Changing a minibinder against a Pseudomonadota lipoprotein

The target is a lipoprotein from Pseudomonadota: MHYVKNMKLAGLLLLVFLVTGCASHEPSPYSGIESSLEMRPNKQDSSGRIPFKYSTSVNWNQYDKVMLEPVVIYSGADAQFSDLERNEKTVLANDMTVRFSEALGKHFRFTDTPSRGTMRIRLTLTGAETTVTGLSTFSRFDIGMGSYNLVQASRDREGTFTGSVSYAVEIYDASTSQLLESYVTRQYPKVYDISSTFGRLSAAQAGISRGADELIELLLSK

The starting binder is: DEERRKQVYKYVTRILGKQNGFDFSEEELAEAAKQIKKDEPSLSLLEAYSRAYLRLQDQKLAAQQ

Predicted structure:
């Protein structure tokens, strides 16, 4: 009884992991990030770009300073890197630091002091898909399914055919260490921007820029 | 605003050093970025700094062979 019951449960869990790992580009509450257990499904997310988050009733106006932590390249078993070399992950992590710092620096003062009015922001690079990988997936679908399925896939799953970047954002009050906001996201350029991208990481880098702007929109809300 | 940009780049340089374990002076990075932007004038200063950091890091790694 227990042996058969455990085998069925283990088989179901393995099947879910295999399906998720093989077909899903959607971010998850990565087990190795600090706020993983706080995250909940984001029911307002119809795009799959921010499928899990944790939010508080924070008044963002109280913050005028930021501490941006060094970007961490996630090494957990649930990471979602597709055919990336270590140096390519470093390129993306460095671009995250640079792009997020530029965006934050327009609105906030950087500090190393965890004083009142300071946010501490942790960014964890958790996955990426290169442009070549996206094209390979598209070619397989196009052979078997025709142009209708291409148009439908492009509308419904932006970034599936061009590449993407996935990361976690964790925002703390620097003076109290209270978690204010946390989310996982998959970012990619909008479809009409695709013609300006080339190279293996171009879509992922455009996704980083899009995600930095969206963080600023969050922090300036209210 | 130029002063705010300079402070951002100084902060970025320090974070990148902690992140990658390679410390480059602001002068080294600025000089490498200047050369990159001279070769590719359409790059933003930020893009030039990002490429400059990677170039210096690659040079450092190659020299350790």
């Amino acid at each position: 009884m227990h042996y058969v019951k455990n085998m069925k449960l283990a088989g179901l869990l393995l099947l879910v992991f295999l399906v998720t790992g093989c077909a899903s580009h959607e971010p998850s509450p990565y087990s190795g990030i600090e706020s993983s257990l706080e995250m909940r499904p984001n029911k307002q997310d119809s795009s799959g770009r921010i499928p899990f988050k944790y939010s508080t009733s924070v008044n963002w106006n109280q913050y005028d300073k930021v501490m941006l932590e060094p970007v961490v390249i996630y090494s957990g078993a649930d990471a979602q890197f597709s055919d990336l070399e270590r140096n390519e992950k470093t390129v993306l992590a460095n671009d995250m630091t640079v792009r997020f710092s530029e965006a934050l620096g327009k609105h906030f003062r950087f500090t190393d002091t965890p004083s009142r009015g300071t946010m501490r922001i942790r960014l964890t690079l958790t996955g990426a898909e290169t442009t070549v990988t996206g094209l390979s997936t598209f070619s397989r679908f196009d052979i078997g399914m025709g142009s209708y399925n291409l148009v439908q896939a492009s509308r419904d799953r932006e970034g599936t055919f061009t590449g993407s970047v996935s990361y976690a954002v964790e925002i703390y009050d620097a003076s109290t260490s209270q978690l204010l906001e946390s989310y996982v996201t998959r970012q990619y350029p909008k479809v009409y921007d695709i013609s300006s991208t080339f190279g293996r990481l171009s879509a992922a880098q455009a996704g980083i820029s899009r995600g930095a702007d969206e963080l600023i929109e969050l922090l300036l809300s209210k | 605003d130029e002063e705010r940009r300079k402070q951002v780049y100084k902060y970025v340089t320090r974070i990148l050093g902690k992140q990658n374990g390679f410390d480059f002076s602001e002068e080294e990075l600025a000089e490498a970025a200047k050369q990159i932007k001279k070769d590719e004038p359409s790059l933003s200063l930020l893009e030039a700094y990002s490429r400059a950091y990677l170039r210096l890091q690659d040079q450092k790694l190659a020299a350790q062979q």

Every structure and binding outcome here comes from computational prediction, and none has been measured.

True or false: the binder changes L16->R and L46->F would boost predicted affinity.

Result: False; predicted affinity falls sharply. L16, on helix 1, rests against target N94 and T97, and L46, on helix 3, against target V98 and E102. With both replaced, the binder cannot be placed reliably. A buried charge or an oversized ring could be responsible. The starting design remains the incumbent, our best so far.

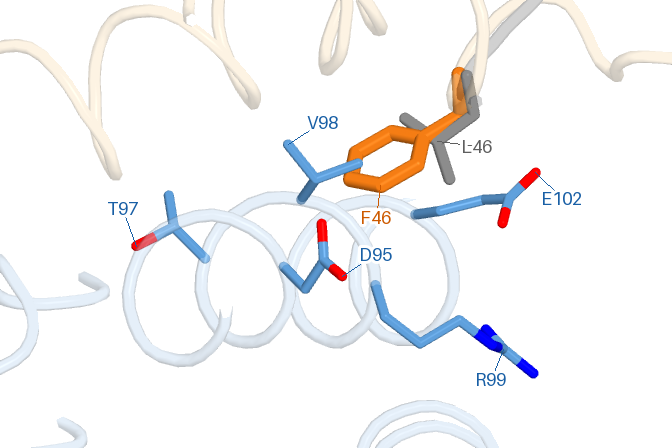
L46->F is overlaid on the earlier pose near target V98 and E102, with the old side chain gray, the new orange and target residues blue. Only one of the repeated predictions is pictured each time, with dashes for its possible hydrogen bonds; the description keeps to bonds found in a majority of the models.

Are Y53->L and L54->W together expected to enhance affinity or reduce it?

Result: They are expected to reduce it. On helix 3, position 53 only grazes target N94 with either side chain. W54 keeps the leucine's contact with target V91 and also reaches target N87, so touching more surface need not help. Neither change is kept.

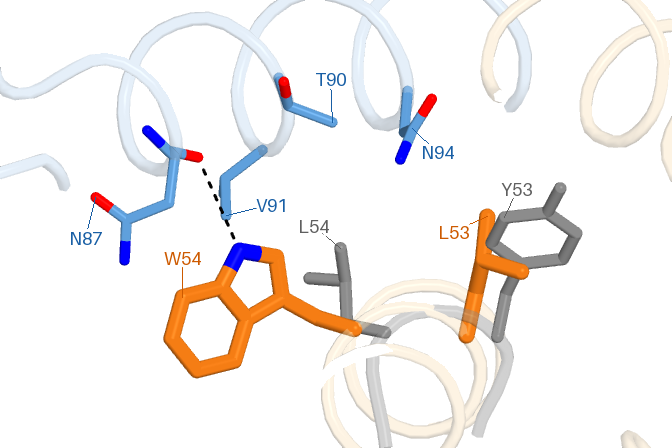
L54->W and Y53->L are shown with target N87, V91 and N94.

Is the design with V8->L and E47->R predicted to be a stronger binder?

Result: Yes, it is predicted to be stronger, and becomes the incumbent. On helix 1, L8 retains target S101 and F110 but leaves G105. On helix 3, E47 has no lasting partner, whereas R47 lies against target V98 and forms a salt bridge with target E102, despite the target's positive R99 nearby. Binder V12 and L46 lose their packing against V98. The charge pairing plausibly helps, but we cannot separate the two changes.

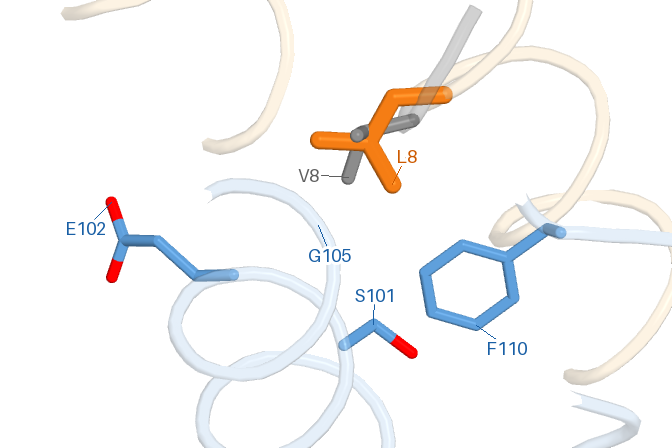
V8->L is shown with target S101, G105 and F110.

True or false: E28->D with S50->Y would raise computed affinity.

Result: False; computed affinity stays about level. Position 28, on helix 2, has no stable target contact either way. On helix 3, Y50 keeps the serine's contact with target V98 and adds packing against target N94 and a hydrogen bond to target D95. Binder L46 regains V98 while binder L54 loses N94, so gains and losses may cancel. The incumbent stays.

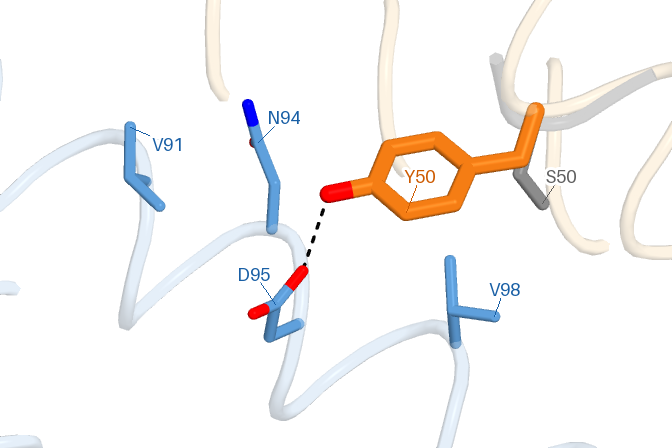
S50->Y is shown with target N94, D95 and V98.

Should we expect S44->T to enhance affinity or reduce it?

Result: Expect a large reduction. In a binder loop, S44 just brushes target E102, and T44 has no lasting contact. Elsewhere, binder L8 loses target S101 and binder Y11 loses target T111. These small differences do not readily explain so large a drop. We keep serine.

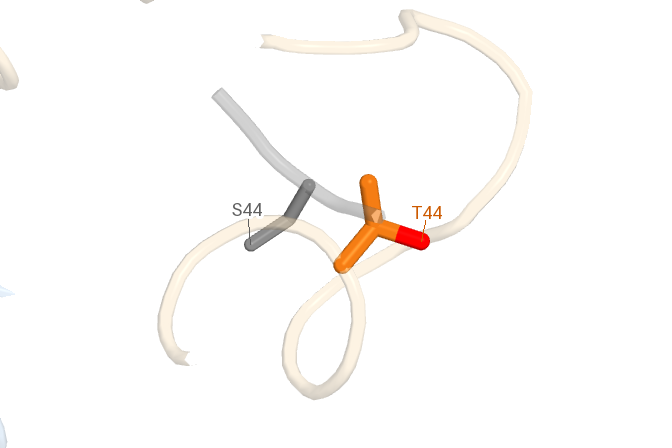
S44->T is shown with the old binder overlaid on the new pose and no target residue close enough to draw.

Does S50->Y alone give a stronger predicted binder?

Result: No, it is predicted to bind about as well. The ring again spans target N94 and V98, with binder L46 gaining V98 and binder L54 giving up N94. Tyrosine seems merely to redistribute the packing along helix 3, and is not adopted.

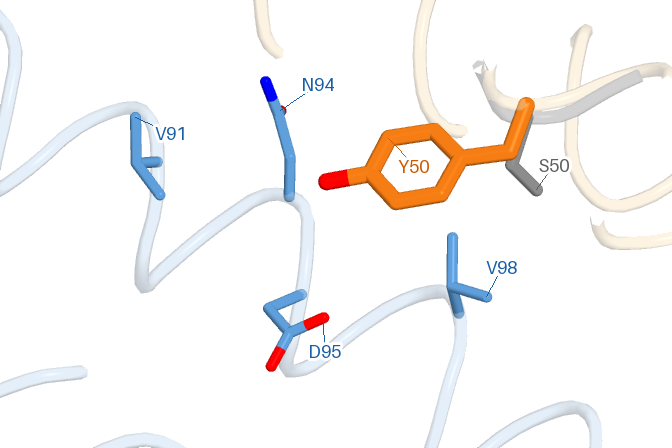
S50->Y appears beside target V91, N94, D95 and V98.

True or false: D23->S would improve modelled affinity.

Result: True, modelled affinity goes up. Neither side chain at this loop position holds a target contact, and the only contact difference is that binder L8 loses target S101. The contacts do not explain the gain; an effect on loop shape or overall charge is conjecture. S23 joins L8 and R47 in the incumbent.

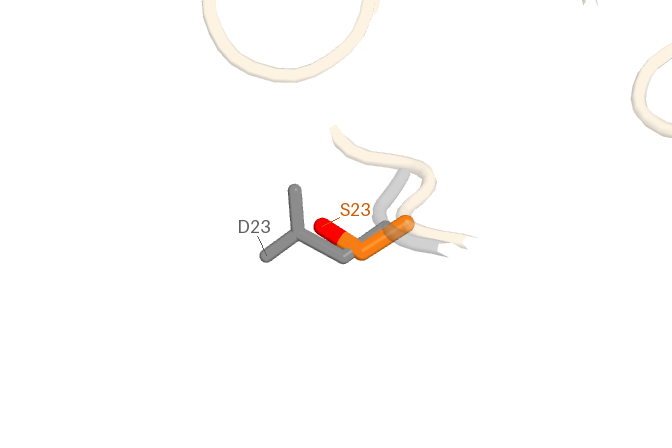
D23->S is shown with no target residue close enough to draw.

Is S44->T with S50->Y expected to be affinity-enhancing or affinity-reducing?

Result: It is expected to be strongly reducing. T44 loses the serine's faint contact with target E102, and position 50 trades target V98 for N94. Binder R47 loses its salt bridge to E102, and binder L54 leaves N94. The earlier single changes cast more suspicion on threonine, although they were made before D23->S. Both changes are dropped.

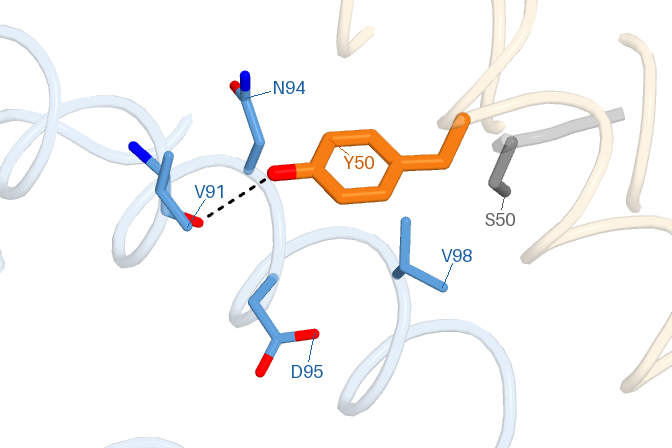
S50->Y is drawn among target V91, N94, D95 and V98.

Is the V12->Q design a stronger binder in the prediction?

Result: No, it is predicted to be far weaker. V12, on helix 1, lightly touches target T97, V98 and S101. Glutamine makes a hydrogen bond to S101, but the binder shifts, and its L46 and R47 both lose target E102. A longer side chain may not fit here without disturbing other contacts. Valine stays.

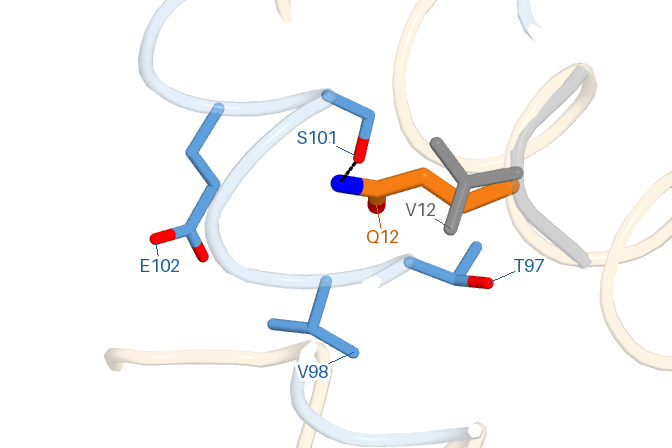
V12->Q is shown with target T97, V98, S101 and E102.

True or false: L29->I with S50->Y would increase predicted affinity.

Result: False; predicted affinity goes down. Y50 adds target N94 to its V98 contact as binder L54 loses N94. Position 29, on helix 2, has no regular target partner with either residue. Since S50->Y alone was about neutral earlier, isoleucine may be disturbing the binder's own fold, though the contacts cannot show this. The incumbent stands.

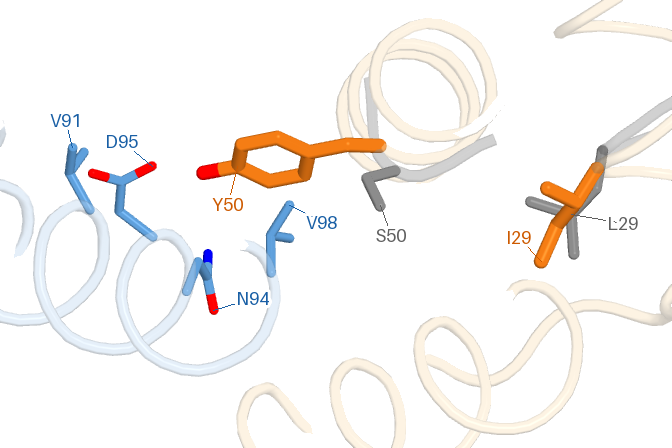
S50->Y and L29->I are shown with target N94, D95 and V98.

Which way are V12->L and R14->S expected to move affinity?

Result: It is expected to fall steeply. Both changes lie on helix 1. L12 packs more fully than valine against target T97, V98 and S101, while S14 gives up the arginine's salt bridge to target D112. The binder shifts, and its R47 loses the bridge to target E102. This echoes V12->Q and suggests crowding, but losing R14 may matter too. We keep neither.

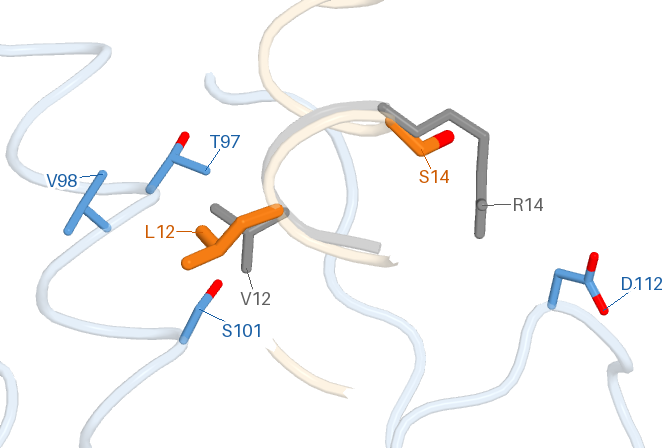
V12->L and R14->S are shown with target T97, V98, S101 and D112.

Do L16->I and Q19->D make a stronger predicted binder?

Result: No, predicted binding is far weaker. On the incumbent's helix 1, L16 lies against target N94 and T97. Binder Q19 hydrogen-bonds to both and to the backbone of target V71, while resting on target P70 and V71. The changed design has no dependable placement. Aspartate is shorter and lacks glutamine's hydrogen-bond donor, so it probably cannot sustain that network, though isoleucine may also fit poorly. Both are discarded.

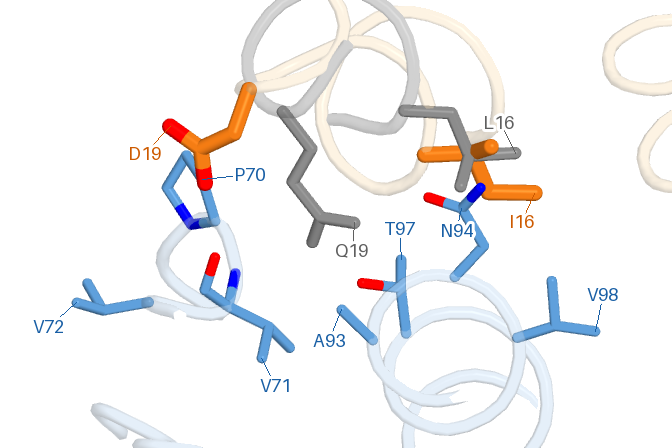
Q19->D and L16->I are overlaid on the earlier pose near target P70, V71, N94 and T97.

True or false: Y11->L with S50->I would strengthen computed binding.

Result: False; computed affinity drops greatly. On helix 1, L11 still meets target F110 and T111 but loses the tyrosine's hydrogen bond to the backbone of target L68. On helix 3, I50 loses target V98 and L46 loses target E102. Either helix could account for the decline, and the incumbent is unchanged.

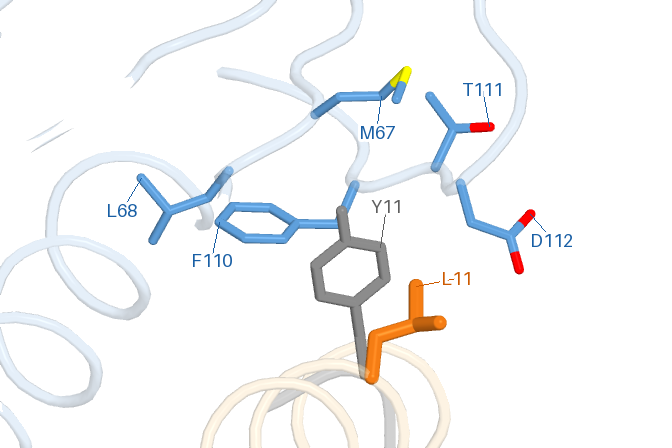
Y11->L is shown with target L68, F110 and T111.

Are Y11->R and K18->I expected to enhance affinity or reduce it?

Result: They are expected to reduce it. R11 keeps target F110 and gains a salt bridge to target D112, but loses target T111 and the backbone bond to target L68. Further along helix 1, position 18 touches target P70 as either lysine or isoleucine. The new bridge apparently fails to repay what the two changes cost, so neither is retained.

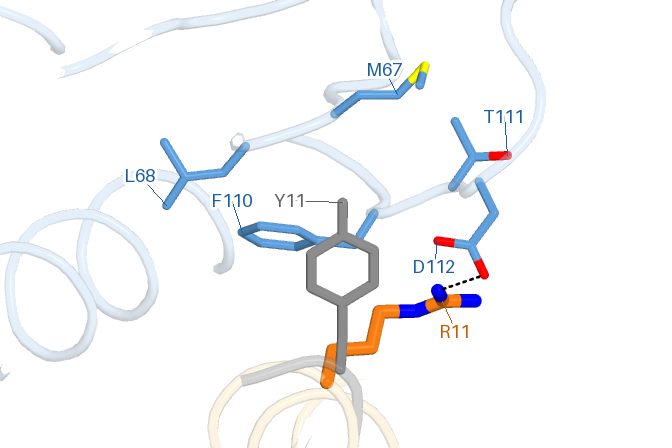
Y11->R is shown with target L68, F110, T111 and D112.

Is the design with K38->R and S44->T modelled as a stronger binder?

Result: No, it is modelled to bind about as well, and the incumbent stays. Position 38, on helix 2, has no stable target contact before or after. This time T44 brushes target E102 just as serine does. Threonine is therefore not always costly, but the contacts do not tell us whether R38 compensates.

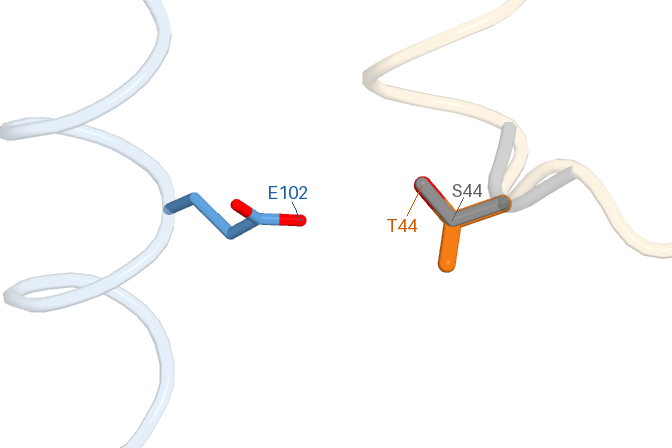
S44->T is shown beside target E102.

True or false: L8->F with N20->L would boost predicted affinity.

Result: False; predicted affinity is much lower. On helix 1, F8 keeps target F110 and adds target S101. L20 cannot make the asparagine's hydrogen bond to target N94, and only skims that residue and target T90. Binder R47 also loses its bridge to target E102. The polar losses may outweigh the extra packing, and we set both changes aside.

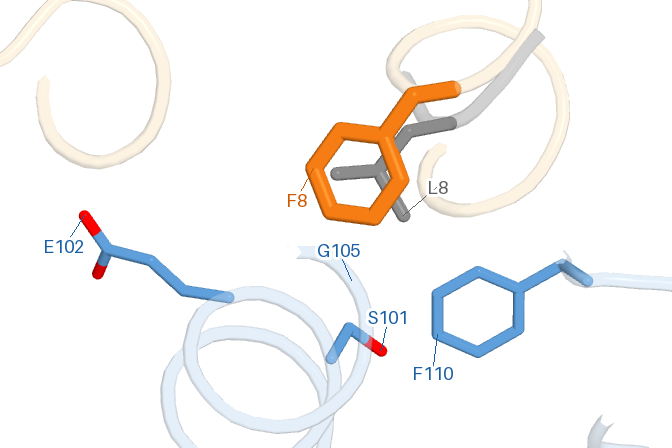
L8->F is shown with target S101, E102, G105 and F110.

Would you expect L8->A with R47->E to enhance affinity or reduce it?

Result: A large reduction is expected. A8 no longer reaches target F110, and E47 puts a negative charge beside target E102 where there was a salt bridge. Binder Y11 loses its bond to target L68, and binder R14 its bridge to target D112. Lost packing and charge repulsion are both plausible causes. Neither change is carried forward.

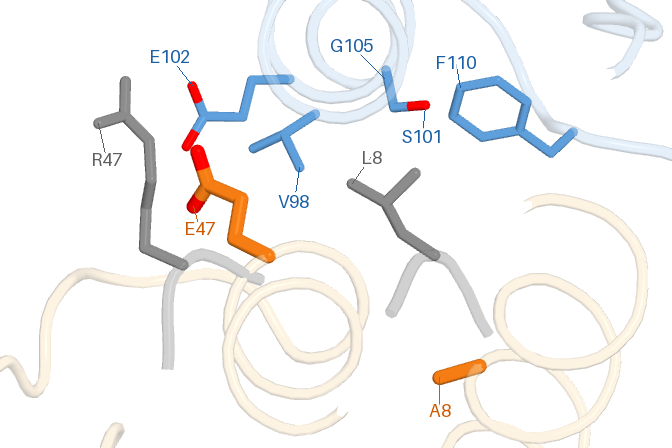
R47->E and L8->A are shown with target V98, E102 and F110.

The best design overall carries V8->L, D23->S and E47->R. Its interface is modelled with confidence, and it is predicted to bind far better than the start.

Its sequence is: DEERRKQLYKYVTRILGKQNGFSFSEEELAEAAKQIKKDEPSLSLLRAYSRAYLRLQDQKLAAQQ

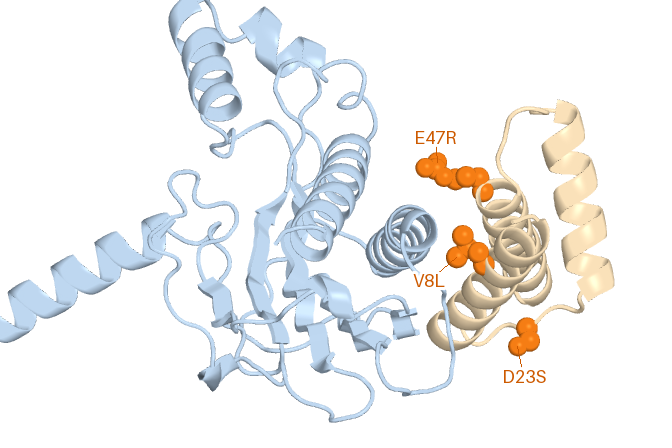
The final complex shows the target in pale blue and the binder in pale orange, with side chains that differ from the start as orange spheres.

So what does this target want from a binder? The predictions favor a helix 1 that combines nonpolar packing with well-placed polar groups. Binder L8 covers target F110, I15 and K18 meet target P70, and L16 lies on target N94 and T97. Tyrosine at 11 bonds to the target backbone at L68, arginine at 14 pairs with target D112, and the amides of Q19 and N20 engage target N94, with Q19 also reaching target V71 and T97.

On helix 3, they favor leucine at 46 and a positive arginine at 47 beside target E102, and leucine at 54 against target N94. Serine suffices at 50, and is preferred to aspartate at loop position 23 for reasons the contacts leave open.

The predictions argue against enlarging binder V12, stripping the polar groups from positions 11, 14 and 20, or placing an acid at 19 or 47, and they make threonine at 44 a risk. Many of these preferences come from paired changes, so the share belonging to each residue remains uncertain.